Fitting a minibinder to the loops of GreA

A phenylalanine on a loop was the landmark of this site on the transcription elongation factor GreA from Maridesulfovibrio salexigens, and a 64-residue minibinder lay against it. All structures and binding effects here were computed, not measured.

Target: MSTIPISKEGFAKIKAELASLKKERPEVIKAIAEAREEGDLKENGGYHAARERQGMLEAKINYIESRIPQFNVVDMTTLGGEKITFGATVTLEDIDTGAEKTYTIMGPDESDFKKGIISIESPVGKALLGKIEGDEVVVNAPKGKIEYGIVSVIFNGPIS

Starting binder: MKKKRKIRRYIFRFLGNRGLFLEEAYDYDEDDEDKIIEDFIKWLKSQYPGKISELIDVEVEDIQ

Backbone model:
Amino acid sequence: MSTIPISKEGFAKIKAELASLKKERPEVIKAIAEAREEGDLKENGGYHAARERQGMLEAKINYIESRIPQFNVVDMTTLGGEKITFGATVTLEDIDTGAEKTYTIMGPDESDFKKGIISIESPVGKALLGKIEGDEVVVNAPKGKIEYGIVSVIFNGPIS
Amino acid sequence: MKKKRKIRRYIFRFLGNRGLFLEEAYDYDEDDEDKIIEDFIKWLKSQYPGKISELIDVEVEDIQ
């Protein structure tokens, strides 16, 4: 039933993030209690800030916990071939502008645009799946259709 | 030769269906930020229909 691909490295990162968030629980609870004890409830920015932090913290913990049972942990060192799949690093050229982009396609829980990592579930990621070098794809983007040529497909192994 | 235009990259961070945190980037040769964001939100609702889909953050950078 597990259907969400994630790398071994990504899974370890998500588990570490979850542990870190859970470690914050006692600190936030203490901050709320201390804010209550300091007096005038009308003017208590510390109390309101601590409650807001608690809500955000619990929401993120709940989200991650709901995801973990669904992960299919993938060993990146076993990936390869010519077709674009999870773990592929793809260089694209926008046919109209000539601009090049390089993306590594990973699961939705590992996307990080600053590292060039996009989700397999994104519109661009979905359009690329199953394609090979030399193919052209069309993506329906917010600004309209974008046509990309696939310049190269490689598998670089684990993402650092 | 084609006139040079500033190309700006808009990086959208958003919730998709089932509450997935996603990032998408698109390049624009125009600078109407309000329209660009409006178009993204409309597109988001069409691509990820559901009550959870929501634009969280926009980052803009020059790439030309």

That phenylalanine, the target's Phe113, met the binder's first two strands, while the binder's Tyr26, Phe40 and Trp43 gathered around the target's Pro142. Below, every changed residue belongs to the binder, and its partners belong to GreA.

The first mutant was Ala25Gly + Tyr26Trp, in the second strand. Ala25 had rested on Phe113, and Tyr26 on Ala141, Pro142 and Ile146. With this pair included, the binder was predicted to outbind the starting design, and both were kept. Gly25 only grazed Phe113, and Trp26 covered Ala141 and Pro142. Glycine may have relieved crowding, or the broader indole may have suited that nonpolar patch.

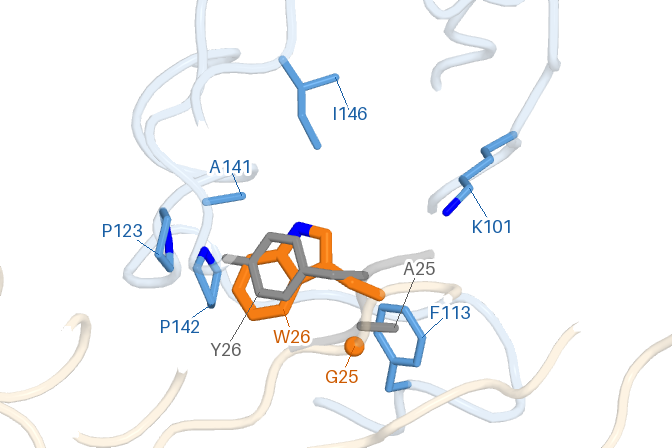
Ala25Gly + Tyr26Trp, old side chains gray and new orange, with target residues including Phe113, Ala141 and Pro142 in blue. The close-ups each come from a single predicted structure, whose polar contacts are dashed; the text follows the consensus of the predictions, so the two can differ.

In Arg13Tyr + Arg18Asp + Glu23Asn, Arg13 had brushed Lys114, Arg18 by then lacked a steady partner, and Glu23 had hydrogen-bonded to the Phe113 backbone beside Asp112. The changes yielded a slightly firmer predicted grip and were carried forward. Asn23 bonded to Ser111 and the backbones of Ser111 and Phe113, while Tyr13 and Asp18 hardly touched GreA. A neutral amide plausibly avoided repulsion from Asp112.

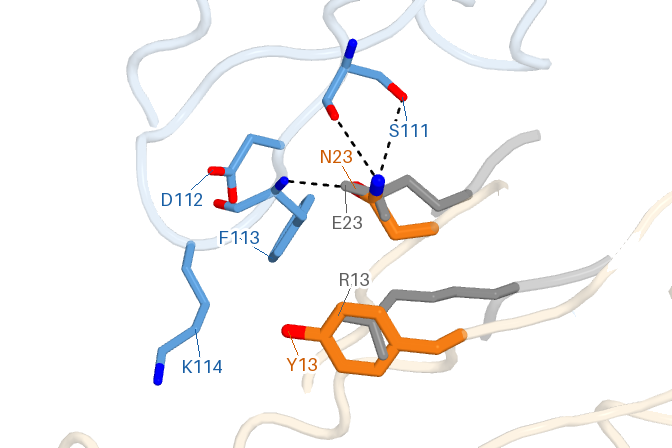
Glu23Asn and Arg13Tyr with the target's Ser111, Asp112, Phe113 and Lys114.

Asp18Tyr + Gly19Phe + Tyr48Leu altered glancing contacts: Asp18 and Gly19 with Tyr63, and the helical Tyr48 with Glu121 through Pro123. Computed affinity moved sharply downward from the best design so far. The mutant could not be placed reliably, so crowding by a ring at position 19 was only a guess.

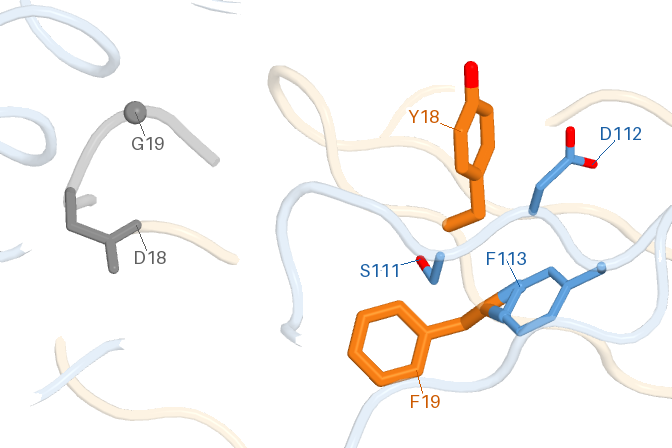
Asp18Tyr and Gly19Phe, the old binder laid onto the new pose, with the target's Ser111, Asp112 and Phe113.

Asp18Gln + Trp26Met + Tyr28Gln replaced the aspartate near Tyr63 and two aromatics: Trp26, by now against Val124, Ala141, Pro142 and Ile146, and Tyr28, against Lys143. With these changes, the binder was expected to fall far short of the best design so far. No dependable pose emerged. Losing both rings probably removed too much packing surface.

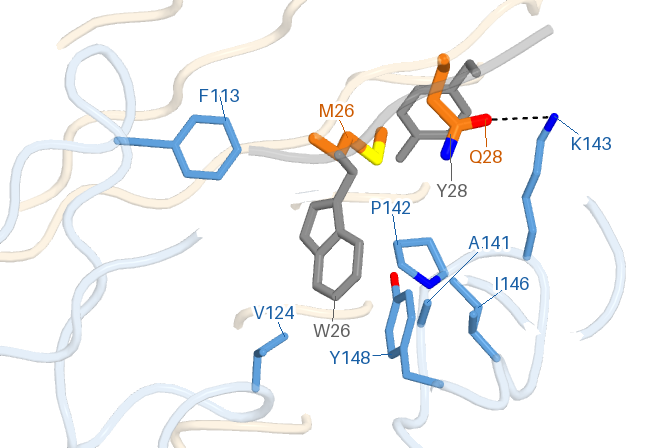
Trp26Met and Tyr28Gln with target residues including Val124, Pro142, Lys143 and Ile146.

Next came Arg9Lys + Gly19Phe + Asn23Glu. Arg9 had lain on Phe113 near the like-charged Lys101, Gly19 beside Tyr63, and Asn23 along the Ser111 loop. This gave a far weaker modelled grip and an uncertain placement. Bulk at 19 and renewed negative charge near Asp112 were both suspects.

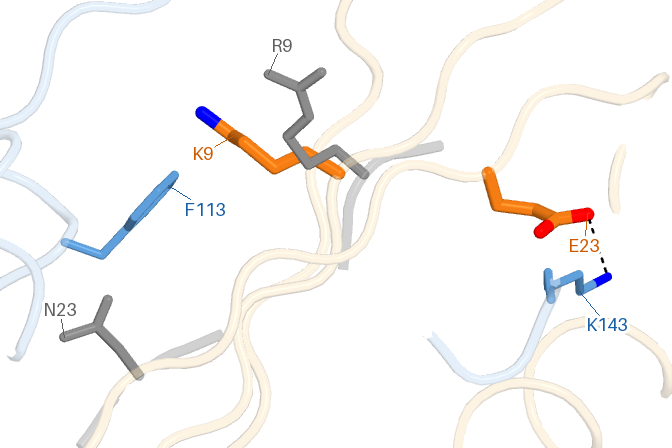
Asn23Glu and Arg9Lys, the old binder laid onto the new pose, with the target's Phe113 and Lys143.

Arg9Met + Gly19Ile again replaced the arginine on Phe113 and the glycine skimming Tyr63. Predicted affinity dropped steeply, leaving no trustworthy contacts. Each mutant that enlarged Gly19 had fared badly, suggesting little room beside the target's helix, although none changed it alone.

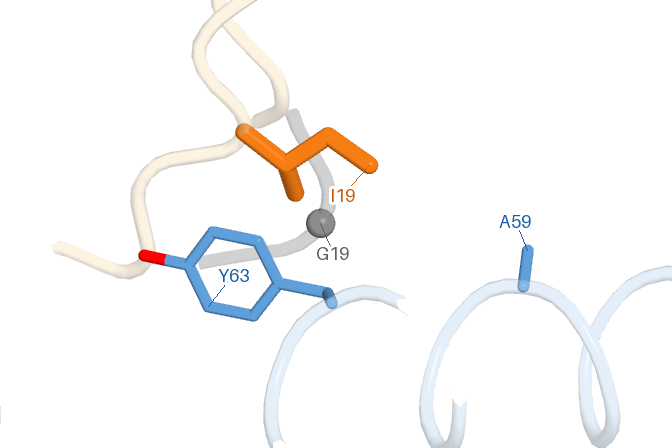
Gly19Ile with the target's Ala59 and Tyr63.

Arg9Glu + Gly25Ala changed two neighbours of Phe113, the arginine lying on it and the glycine scarcely reaching it. Carrying both, the binder was predicted to underperform the best design so far. Glu9 formed a salt bridge with Lys101 and Ala25 met Phe113, but the binder's Ile11 left Phe113 and Lys114, and its Asp27 lost a backbone hydrogen bond to Lys143. The added methyl may have propped the sheet away.

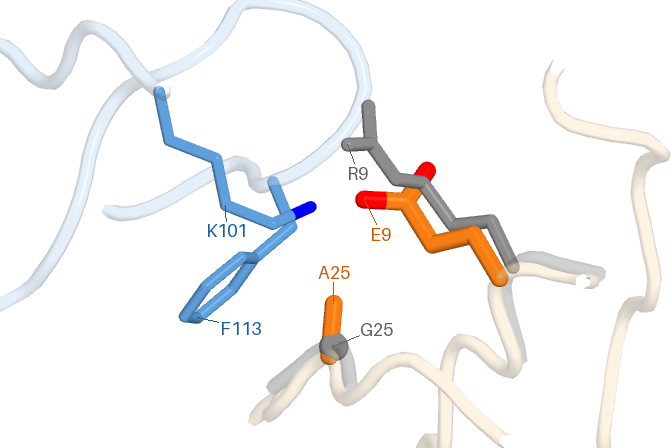
Arg9Glu + Gly25Ala with the target's Lys101 and Phe113.

In Leu22Met + Gly25Ala + Glu30Asp, only the glycine had even a light contact, with Phe113. The resulting binder gripped less firmly in the prediction. Met22 had no steady partner and Asp30 brushed Lys143. Ala25 again pressed on Phe113, while the binder's Arg9 and Ile11 came off that ring and Asp27 lost the same hydrogen bond. The repetition strengthened the case against alanine.

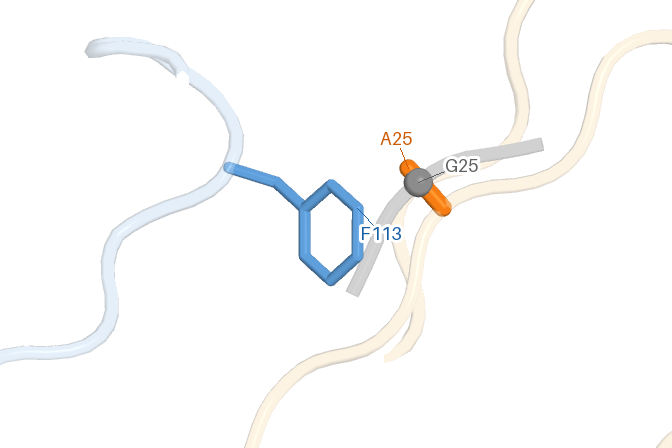
Gly25Ala with the target's Phe113.

Leu20Thr + Gly25Trp + Trp26Leu took a leucine from Tyr63 and Pro108, the glycine from beside Phe113, and the indole from the Pro142 patch. Modelled affinity fell a long way, and the pose was unresolved. If alanine crowded position 25, tryptophan presumably did so more, though the other changes also shed nonpolar surface.

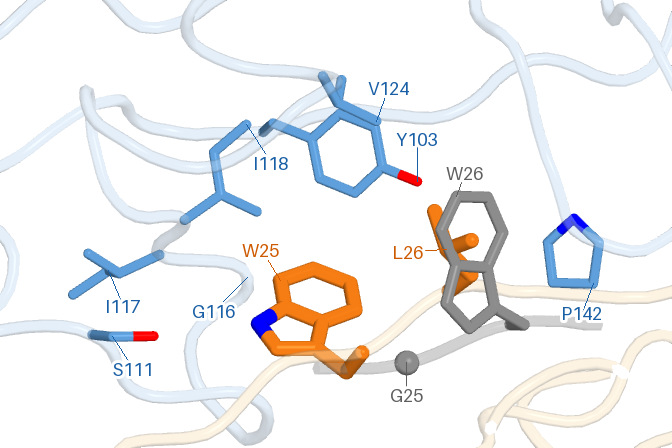
Trp26Leu and Gly25Trp with target residues including Ile117, Val124 and Pro142.

Ile11Phe + Glu24Gln + Glu59Asp spanned three strands. Ile11 had leaned on Phe113 and Lys114, Glu24 had grazed Phe113 and Pro123, and Glu59 had paired with Lys114. This mutant was predicted to track the best design so far closely, and was not kept. Phe11 retained both partners, Gln24 settled on Pro123, and Asp59 preserved the salt bridge, so the chemistry was apparently much the same.

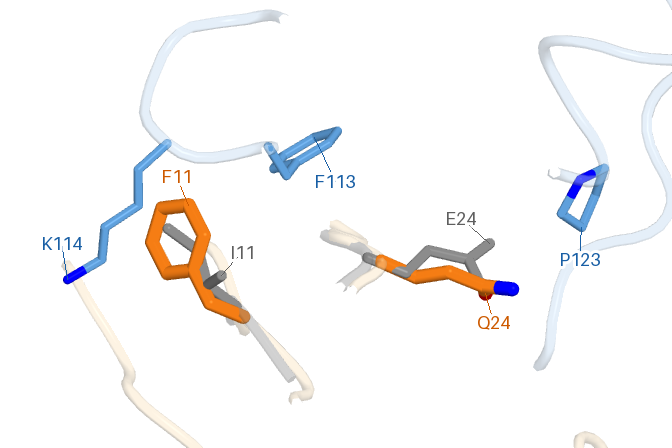
Ile11Phe and Glu24Gln with the target's Phe113, Lys114 and Pro123.

Lys2Ser + Phe21Glu + Pro49Gly involved two loop residues and one in the second strand, none in steady contact with GreA. It yielded a slightly firmer computed grip and became the best design so far. The new residues found no lasting partners either, so the contacts did not explain the gain.

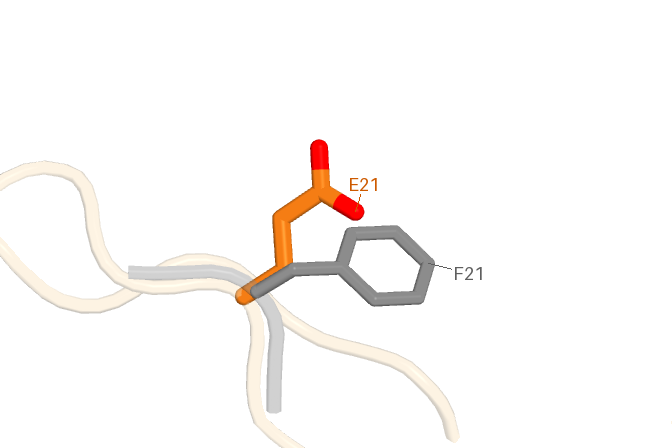
Phe21Glu, with no target residue near enough to draw.

In Arg9Glu + Leu22Met + Glu61Ile, Arg9 had rested on Phe113, Leu22 had brushed Pro108, and Glu61 had no steady partner. Predicted affinity moved upward, and all three were retained. Glu9 bridged to Lys101 while staying on Phe113, Ile61 lay against Lys114, and Met22 made no lasting contact. Charge pairing, this time with Gly25 in place, probably helped, as may isoleucine against the lysine's aliphatic stem.

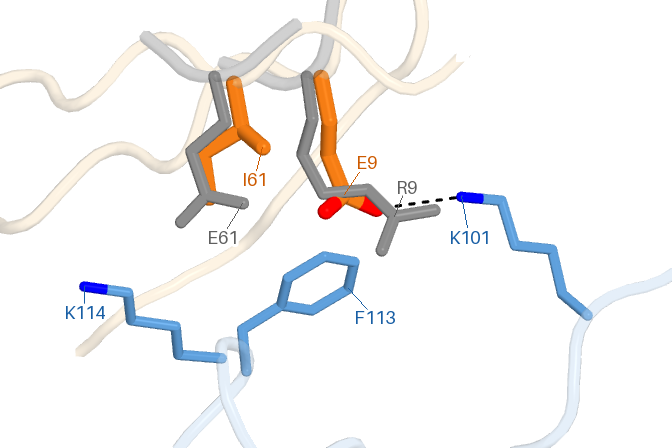
Arg9Glu and Glu61Ile with the target's Lys101, Phe113 and Lys114.

Glu9Arg + Asp39Met exchanged the glutamate on Lys101 and Phe113, and a helix aspartate without a steady contact. With both included, the binder was expected to trail the best design so far. Met39 reached Pro142 and Lys143, but Arg9 kept only Phe113, and the binder's Leu20 slipped off Pro108 and Asp109. The broken salt bridge was a likely cost, although the methionine could not be cleared.

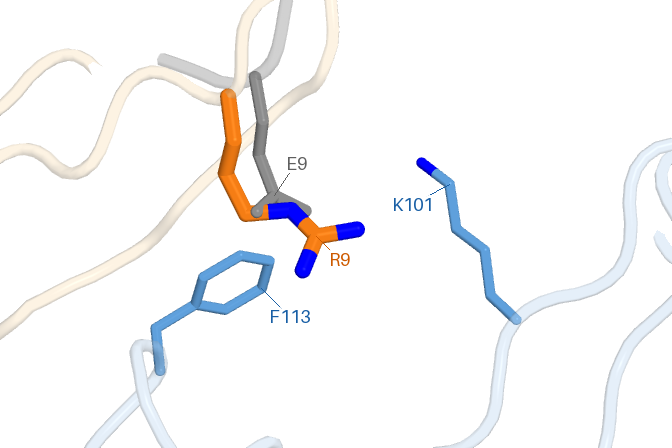
Glu9Arg with the target's Lys101 and Phe113.

Leu20Lys + Trp26Ile + Ile63Tyr replaced the leucine on Tyr63, Pro108 and Asp109, the tryptophan on the Pro142 patch, and an isoleucine just reaching Lys101. The mutant's predicted grip was far weaker, with no reliable pose. As with methionine and leucine, a smaller side chain at 26 may have left the patch underfilled.

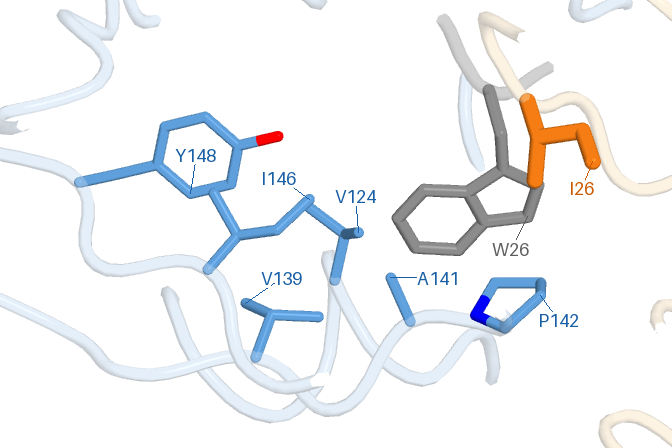
Trp26Ile with target residues including Val124, Ala141, Pro142 and Ile146.

The best design overall combined Lys2Ser + Arg9Glu + Arg13Tyr + Arg18Asp + Phe21Glu + Leu22Met + Glu23Asn + Ala25Gly + Tyr26Trp + Pro49Gly + Glu61Ile. It was predicted to bind far better than the start, with moderate confidence in its interface.

Final binder: MSKKRKIREYIFYFLGNDGLEMNEGWDYDEDDEDKIIEDFIKWLKSQYGGKISELIDVEVIDIQ

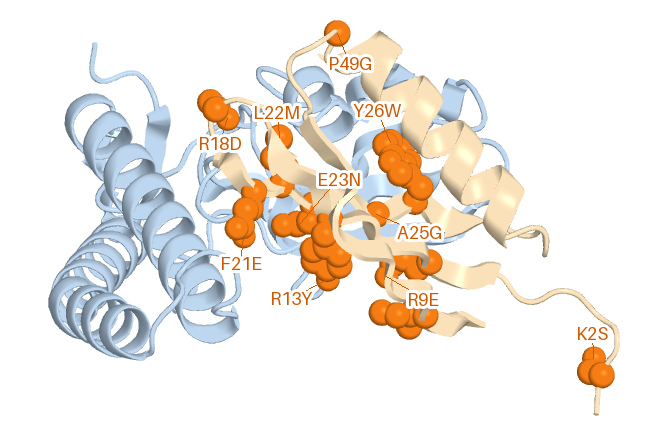
The final complex, target pale blue and binder pale orange, with side chains that differ from the start as orange spheres.

Because changes always came in groups, preferences at single positions remained inferences. Around GreA's Pro142, the predictions favored large aromatics: the binder's Trp26, Phe40 and Trp43, with Tyr28 on neighbouring Lys143. Along the Phe113 loop they favored a hydrophobe at binder position 11, a neutral hydrogen-bonding amide at 23 and glycine at 25. Acids at 9 and 27 suited Lys101, an acid at 59 and isoleucine at 61 suited Lys114, and leucine at 20 covered Tyr63 and Pro108. The predictions argued against bulk at 19 or 25, a smaller aliphatic residue at 26, and like charges facing the target's Lys101 or Asp112.